The surface this binder covers is a patch of helices and connecting loops on a tetratricopeptide repeat protein from Hyphomicrobiales. It combines a largely nonpolar stretch with charged and polar side chains, several of them acidic.

The target sequence, which may be one domain of the protein: MMMDIVADVLLMLSSFALRTQFLEKATFYSRVGVALYPEDVRLREIYAYALLVDGKIAEAKDALESITSNSRNVAFLRMKILLQLSPPSGERQNAIKIYLRKEYV

The starting binder, a nanobody (VHH): QVQLVESGGGLVQPGGSLRLSCVASGFTFSLVIMNWFRQAPGKEREFVAGVGGIRSRAYYADSVKGRFTVSRDDAKNTVYLQMNSLKPEDTGVYYCKREAVSPAYSLWGQGTQVTVSS

Computed backbone of the complex, before any changes:
Amino acid sequence: MMMDIVADVLLMLSSFALRTQFLEKATFYSRVGVALYPEDVRLREIYAYALLVDGKIAEAKDALESITSNSRNVAFLRMKILLQLSPPSGERQNAIKIYLRKEYV
Amino acid sequence: QVQLVESGGGLVQPGGSLRLSCVASGFTFSLVIMNWFRQAPGKEREFVAGVGGIRSRAYYADSVKGRFTVSRDDAKNTVYLQMNSLKPEDTGVYYCKREAVSPAYSLWGQGTQVTVSS
């Protein structure tokens, strides 16, 4: 992938749309990004975040299920999703512990 | 009705190969992202491989890169997982999943057992 500027542009547009509170555009750009580049963790992260801000928690969870990365952003997003979907549980507490650890890539 | 049906699992020796199939029905197959997950006894499901609908871009968990190949045949509404150089740690129930796309929710198959043992 030597010339993958389309993914970078979609990431930038999604970020700007979030900063300016244009949630529909943020969701749209990031959804297009995930559809074109389903392997790009950055696009899945920002897509999941846009969905969370838009209150679409189940969709955000689903977008993250195929990520094997242990990035701090992914750990944060998984923690936020479980806090919003579930009552307190062992799974929820484990997600909080994972986010608070410093074992990220 | 909307469903995913996996097949092709079985018992195989270490170093062997299997090809799993997942046949989809009841939805537009060509645009969705399709994933394979697996679950070993006593463990959580883990991602194995996925393939996008638009550009058929494949992506893999690190543990299977170079050994497994995911592909799709949109004319047959089918996604495949070719598993080569199988190891005992690949043992588990393999699930096909349609990734959620609004307004559709994620969809899981019932799974097919893969056992790698001497």

Residues are numbered sequentially along each chain, not by an antibody scheme, and CDR1, CDR2 and CDR3 are the nanobody's variable loops. All structures and effects on binding here are computed, and none has been tested by experiment. Each variant is made from, and compared with, the current lead, meaning the best design so far.

## Variant 1: R55L

Q: Is binding to the target diminished in the R55L variant?

A: No, it is predicted to be enhanced. In CDR2, Arg55 rests against the target's Leu36 and Tyr37 and hydrogen-bonds to Tyr37. Leucine gives up that bond but keeps both neighbours, and its nonpolar side chain probably suits them better. Nearby, the binder's Gly53 gains a backbone-to-backbone hydrogen bond with the target's Ala35. R55L is carried forward.

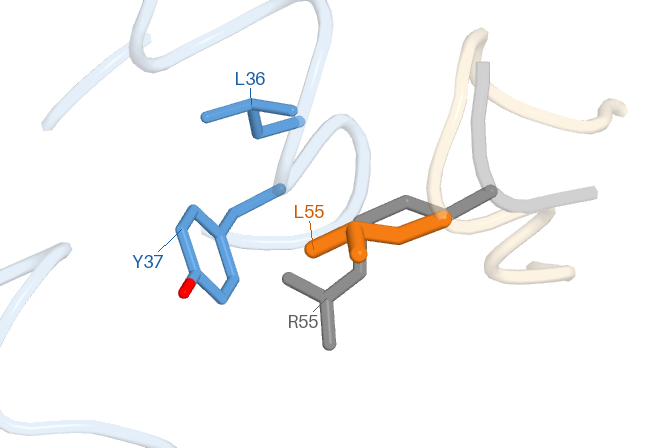
R55L beside the target's Leu36 and Tyr37, with the old side chain in gray, the new one in orange and target residues in blue. The close-ups each come from a single predicted structure, whose polar contacts are dashed; only those that persist from model to model count as bonds in the text.

## Variant 2: R57Y

Q: How does R57Y alter the interaction between binder and target?

A: The predicted interaction is greatly diminished. Arg57, in CDR2, lies against the target's Tyr37 and Glu39 and forms a salt bridge with Glu39. Tyrosine has no positive charge to offer, which may explain the loss, although the variant cannot be placed reliably on the target. Arg57 stays.

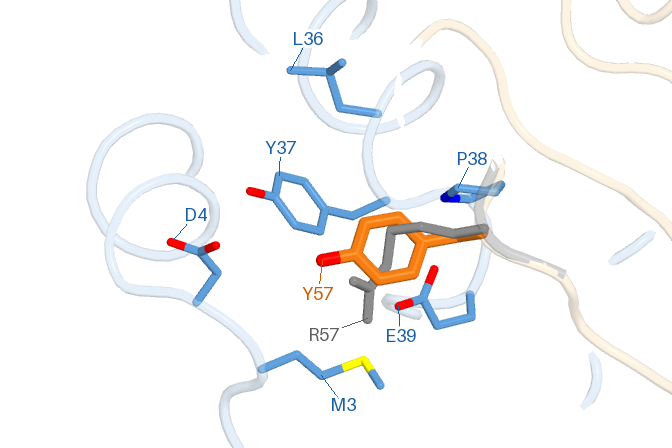
R57Y, overlaid on the earlier design's pose, near target residues including Tyr37, Pro38 and Glu39.

## Variant 3: P103G

Q: Does P103G affect how the binder binds the target?

A: It seems to: modelled binding improves. Pro103, in CDR3, has no lasting contact with the target, and glycine only grazes the target's Glu59. The binder's Ser102 even loses a hydrogen bond to the target's Lys56. The contacts do not explain the gain, though a more flexible loop might. P103G joins the current lead.

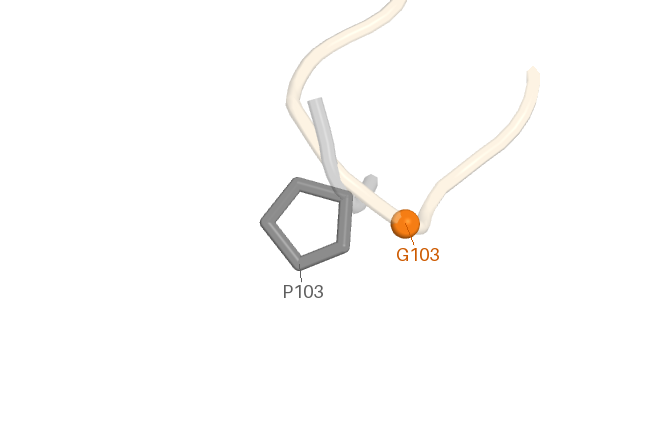
P103G, with no target residue close enough to be drawn.

## Variant 4: R57L and A100H

Q: Where does R57L with A100H belong: stronger binder, weaker binder, or no change?

A: Much weaker binder, by prediction. Leucine cannot reproduce Arg57's salt bridge with the target's Glu39, while histidine adds bulk where CDR3's Ala100 sits against the target's Asp62. The modelled complex is too uncertain to show new contacts, and the loss cannot be assigned to either change alone. Neither is kept.

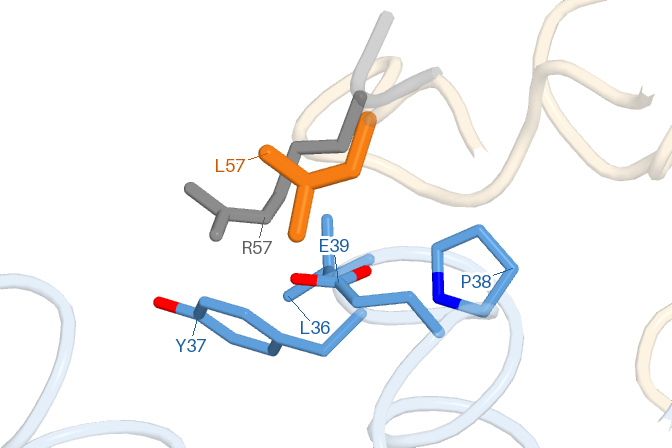
R57L, overlaid on the earlier design's pose, with the target's Leu36, Tyr37, Pro38 and Glu39.

## Variant 5: S102K and S106N

Q: What is the likely effect of S102K together with S106N?

A: A loss in binding is predicted. Both positions are in CDR3. Ser102 only brushes the target's Lys56 and Glu59, and lysine instead brushes the target's Arg31, another positive residue. Asn106 keeps serine's hydrogen bond to the target's Asp62 and adds packing against it. These contacts give no clear cause, and both changes are dropped.

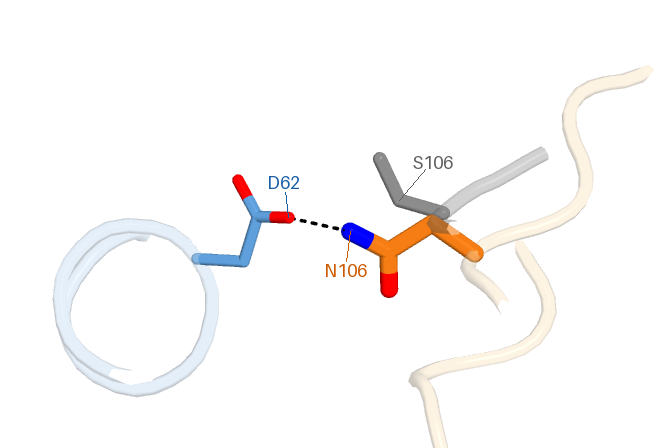
S106N beside the target's Asp62.

## Variant 6: I33Y

Q: Should I expect I33Y to boost binding?

A: No, expect a steep decline. Ile33, in CDR1, nestles against the target's nonpolar Val34, Ala35 and Pro38. Tyrosine keeps only Pro38 of these and reaches the target's Arg44, while the binder's Tyr59 trades hydrogen bonds with the target's Arg44 and Ser66 for one with its Thr68. The ring seems too large for the site, disturbing its neighbours. Ile33 stays.

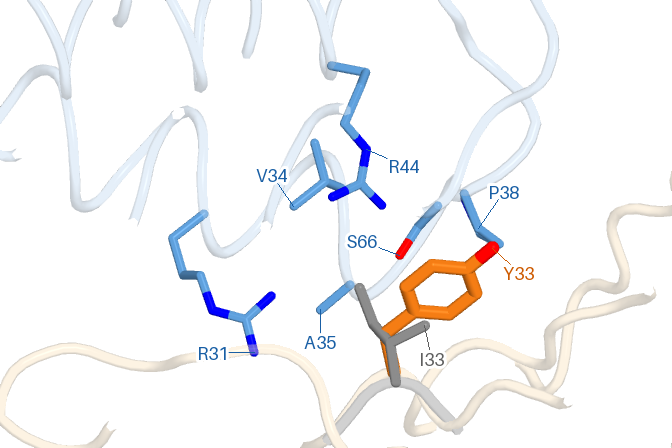
I33Y among target residues including Val34, Ala35, Pro38 and Arg44.

## Variant 7: E99S

Q: Is binding diminished in the E99S variant?

A: Yes, predicted binding is diminished. Glu99, in CDR3, forms a salt bridge with the target's Arg44 and a hydrogen bond with its Ser66, despite lying near its negative Asp62. Serine loses both bonds and scarcely reaches Asp62. Any relief from repulsion apparently fails to cover that cost, so Glu99 is retained.

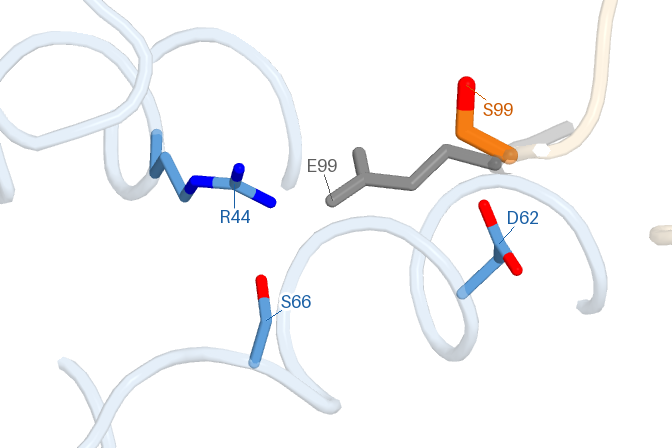
E99S with the target's Arg44, Asp62 and Ser66.

## Variant 8: R57M

Q: How does R57M alter the interaction with the target?

A: The computed interaction is sharply diminished. Methionine is long and flexible like arginine, but cannot form a salt bridge with the target's Glu39, and no dependable bound arrangement emerges. Taken with the tyrosine and leucine variants, this suggests that the position needs charge as well as packing. The current lead stands.

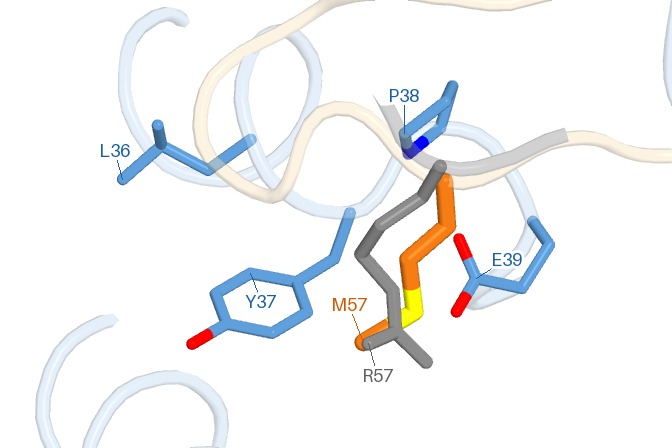
R57M, overlaid on the earlier design's pose, with the target's Leu36, Tyr37, Pro38 and Glu39.

## Variant 9: S106N

Q: Does S106N on its own affect binding?

A: It seems to: predicted binding weakens. Asparagine still hydrogen-bonds to the target's Asp62, but the binder's Tyr59 and Glu99 both lose their hydrogen bonds to the target's Ser66. The larger side chain may shift the surrounding interface, and it could account for at least part of the loss in variant 5. Ser106 stays.

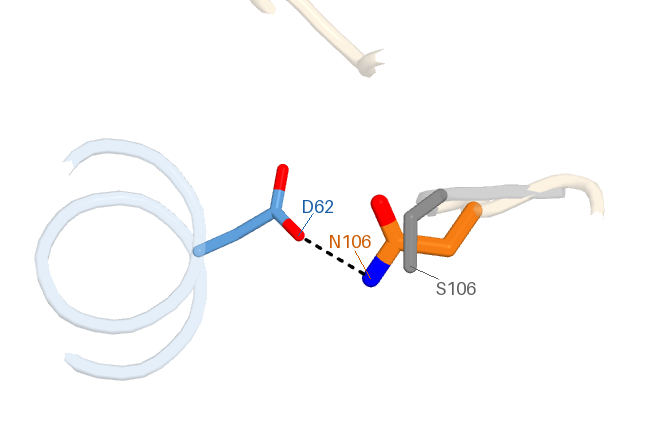
S106N next to the target's Asp62.

## Variant 10: E99D

Q: Which bin fits E99D: stronger binder, weaker binder, or no change?

A: Weaker binder, as modelled. Aspartate keeps the bonds to the target's Arg44 and Ser66, and the binder's Val101 gains contact with the target's Val34 and Tyr47. However, CDR2 loses several links: Gly53 to the target's Ala35, Ile54 to its Leu36, and Tyr59's hydrogen bond to its Ser66. Perhaps the binder must tilt for the shorter side chain to reach. E99D is set aside.

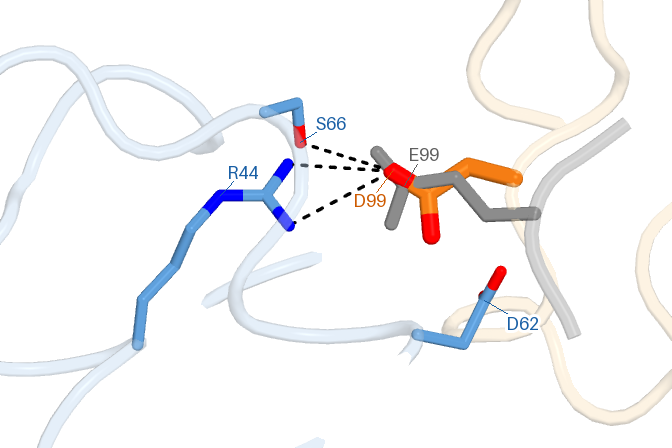
E99D with the target's Arg44, Asp62 and Ser66.

## Variant 11: A100R

Q: What is the likely effect of A100R?

A: Likely a loss in binding, according to the prediction. Ala100 touches the target's Asp62 and hydrogen-bonds to it through the backbone. Arginine preserves both contacts and also leans on the target's Glu59, but forms no salt bridge with either acid. The contacts leave the loss unexplained, though extra bulk may be costly. Ala100 stays.

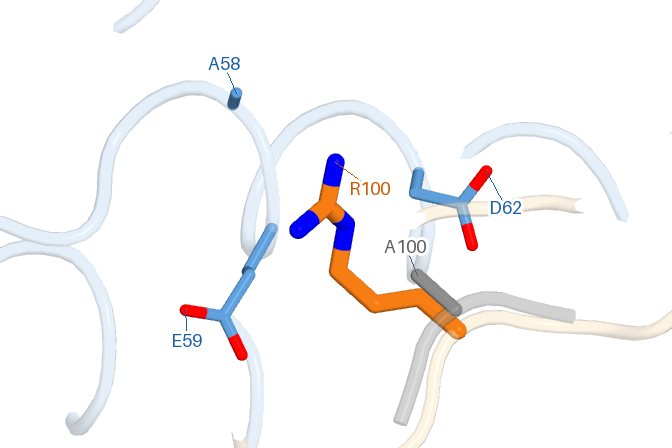
A100R beside the target's Ala58, Glu59 and Asp62.

## Variant 12: A100D

Q: Should I expect A100D to boost binding?

A: No, expect a decline. The backbone hydrogen bond to the target's Asp62 survives, but alanine's packing is lost and a negative charge now sits near the target's Glu59. The binder's Tyr59 also loses its hydrogen bond to the target's Ser66. Repulsion may contribute, yet arginine fares poorly too, so a small neutral residue probably fits best. A100D is dropped.

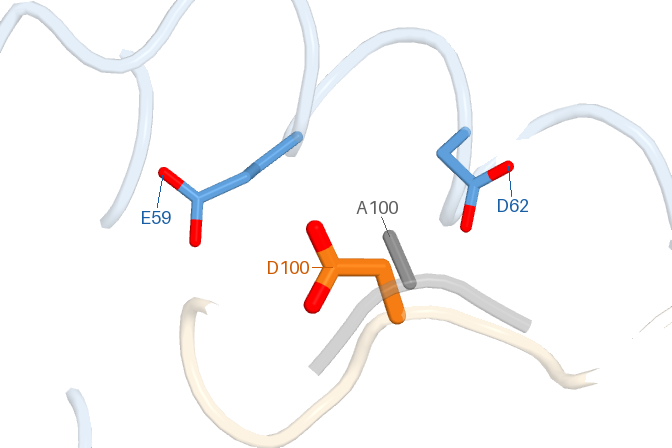
A100D beside the target's Glu59 and Asp62.

## Variant 13: L55D and S102L

Q: Is binding diminished in the variant with L55D and S102L?

A: Yes, it is predicted to be greatly diminished. Leu55 lies against the target's Met3, Leu36 and Tyr37, whereas aspartate holds no stable contact. Leu102 reaches the target's Ala35, but the binder's Gly53 loses its backbone bond there, and its Tyr59 leaves the target's Ser66. The binder's Glu44 also nears the target's like-charged Glu91. Putting a charge on a nonpolar patch is a plausible cause, but neither change is tested alone. Neither is kept.

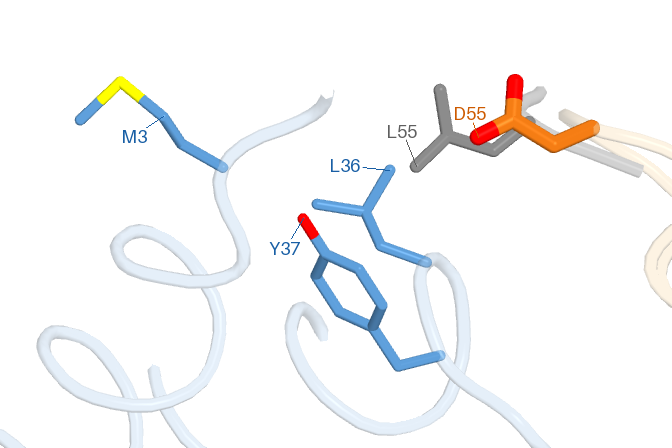
L55D with the target's Met3, Leu36 and Tyr37.

## Variant 14: G53S and V101Y

Q: How do G53S and V101Y together alter the interaction?

A: The predicted interaction is enhanced. In CDR2, Ser53 keeps glycine's backbone hydrogen bond with the target's Ala35. In CDR3, Tyr101 skims the target's Arg31 and Glu59 as valine does, and now its Tyr47 as well. Such small differences do not explain the gain or show which change supplies it. Both enter the current lead.

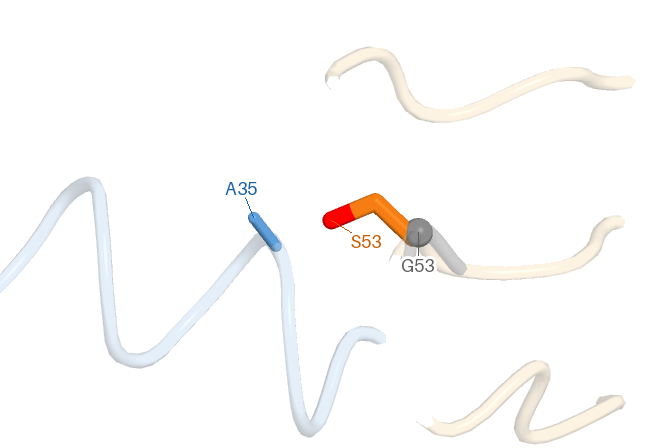
G53S beside the target's Ala35.

## Variant 15: E99P

Q: Does E99P affect how the binder binds the target?

A: It seems to: modelled binding weakens. Proline cannot make glutamate's bonds to the target's Arg44 and Ser66, and only grazes its Asp62. The binder's Tyr59 also loses its hydrogen bond to that serine. As with E99S, the missing polar bonds are a likely cause. Glu99 stays.

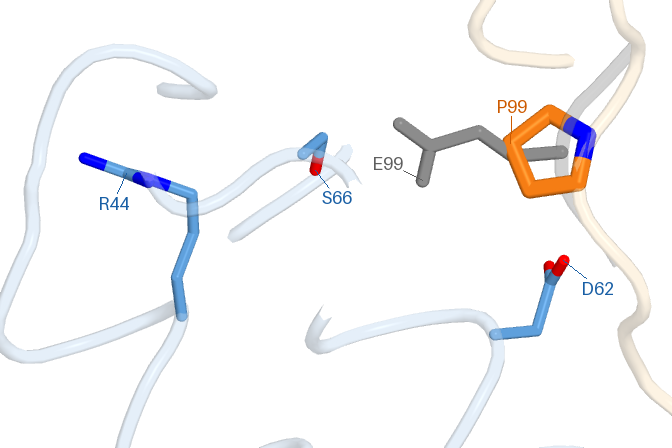
E99P with the target's Arg44, Asp62 and Ser66.

## Variant 16: I33Y

Q: Should I expect I33Y to boost binding now that the current lead carries G53S and V101Y?

A: No, expect a large decline again. Tyrosine leaves the target's Val34 and Ala35 for its Arg44, and the binder's Tyr59 once more shifts its hydrogen bonding from the target's Arg44 and Ser66 to its Thr68. The repeat suggests a local problem of fit. The change is not kept.

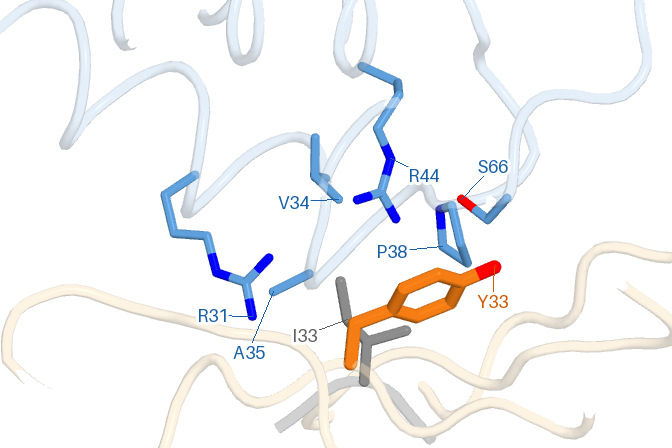
I33Y among target residues including Val34, Ala35, Pro38, Arg44 and Ser66.

## The final design

The best design overall is variant 14, which carries G53S, R55L, V101Y and P103G. It is predicted to bind far better than the starting nanobody, and its interface is modelled with confidence.

Its sequence: QVQLVESGGGLVQPGGSLRLSCVASGFTFSLVIMNWFRQAPGKEREFVAGVGSILSRAYYADSVKGRFTVSRDDAKNTVYLQMNSLKPEDTGVYYCKREAYSGAYSLWGQGTQVTVSS

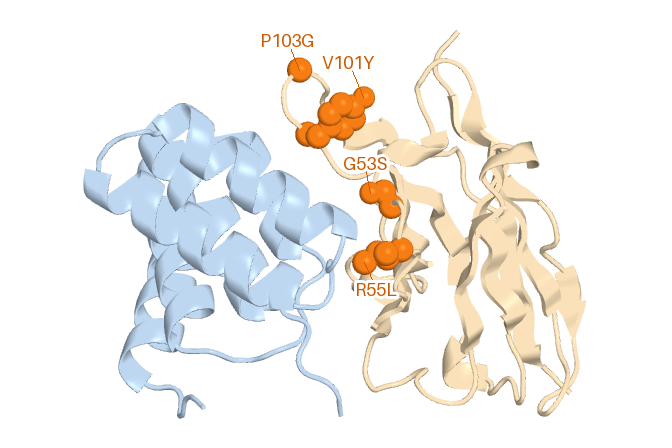
The whole final complex, with the target in pale blue, the binder in pale orange and side chains that differ from the start as orange spheres.

## What this target wants

Over the target's stretch from Val34 to Pro38, the predictions favor medium-sized nonpolar side chains: the binder's Ile33, Ile54 and Leu55, alongside a backbone hydrogen bond from position 53. Around this they favor paired charges with enough reach, above all the binder's Arg57 for the target's Glu39, and also its Glu99 for the target's Arg44.

The binder's Tyr59 hydrogen-bonds to the target's Arg44 and Ser66, and the Ser66 bond disappears in many poorer variants. The binder's Lys97 pairs with the target's Asp62 and Glu65, and framework residues Phe37 and Phe47 add packing, though none of these four binder positions is varied. Near the target's Asp62, the predictions favor the binder's small Ala100 and Ser106, and farther out they prefer glycine to proline at binder position 103.

In the binder, the predictions argue against removing the charge at 57, putting a bulky ring at 33, shortening or neutralizing Glu99, and enlarging 100 or 106. An acid at 55 also looks unfavorable, although that evidence comes from a paired change.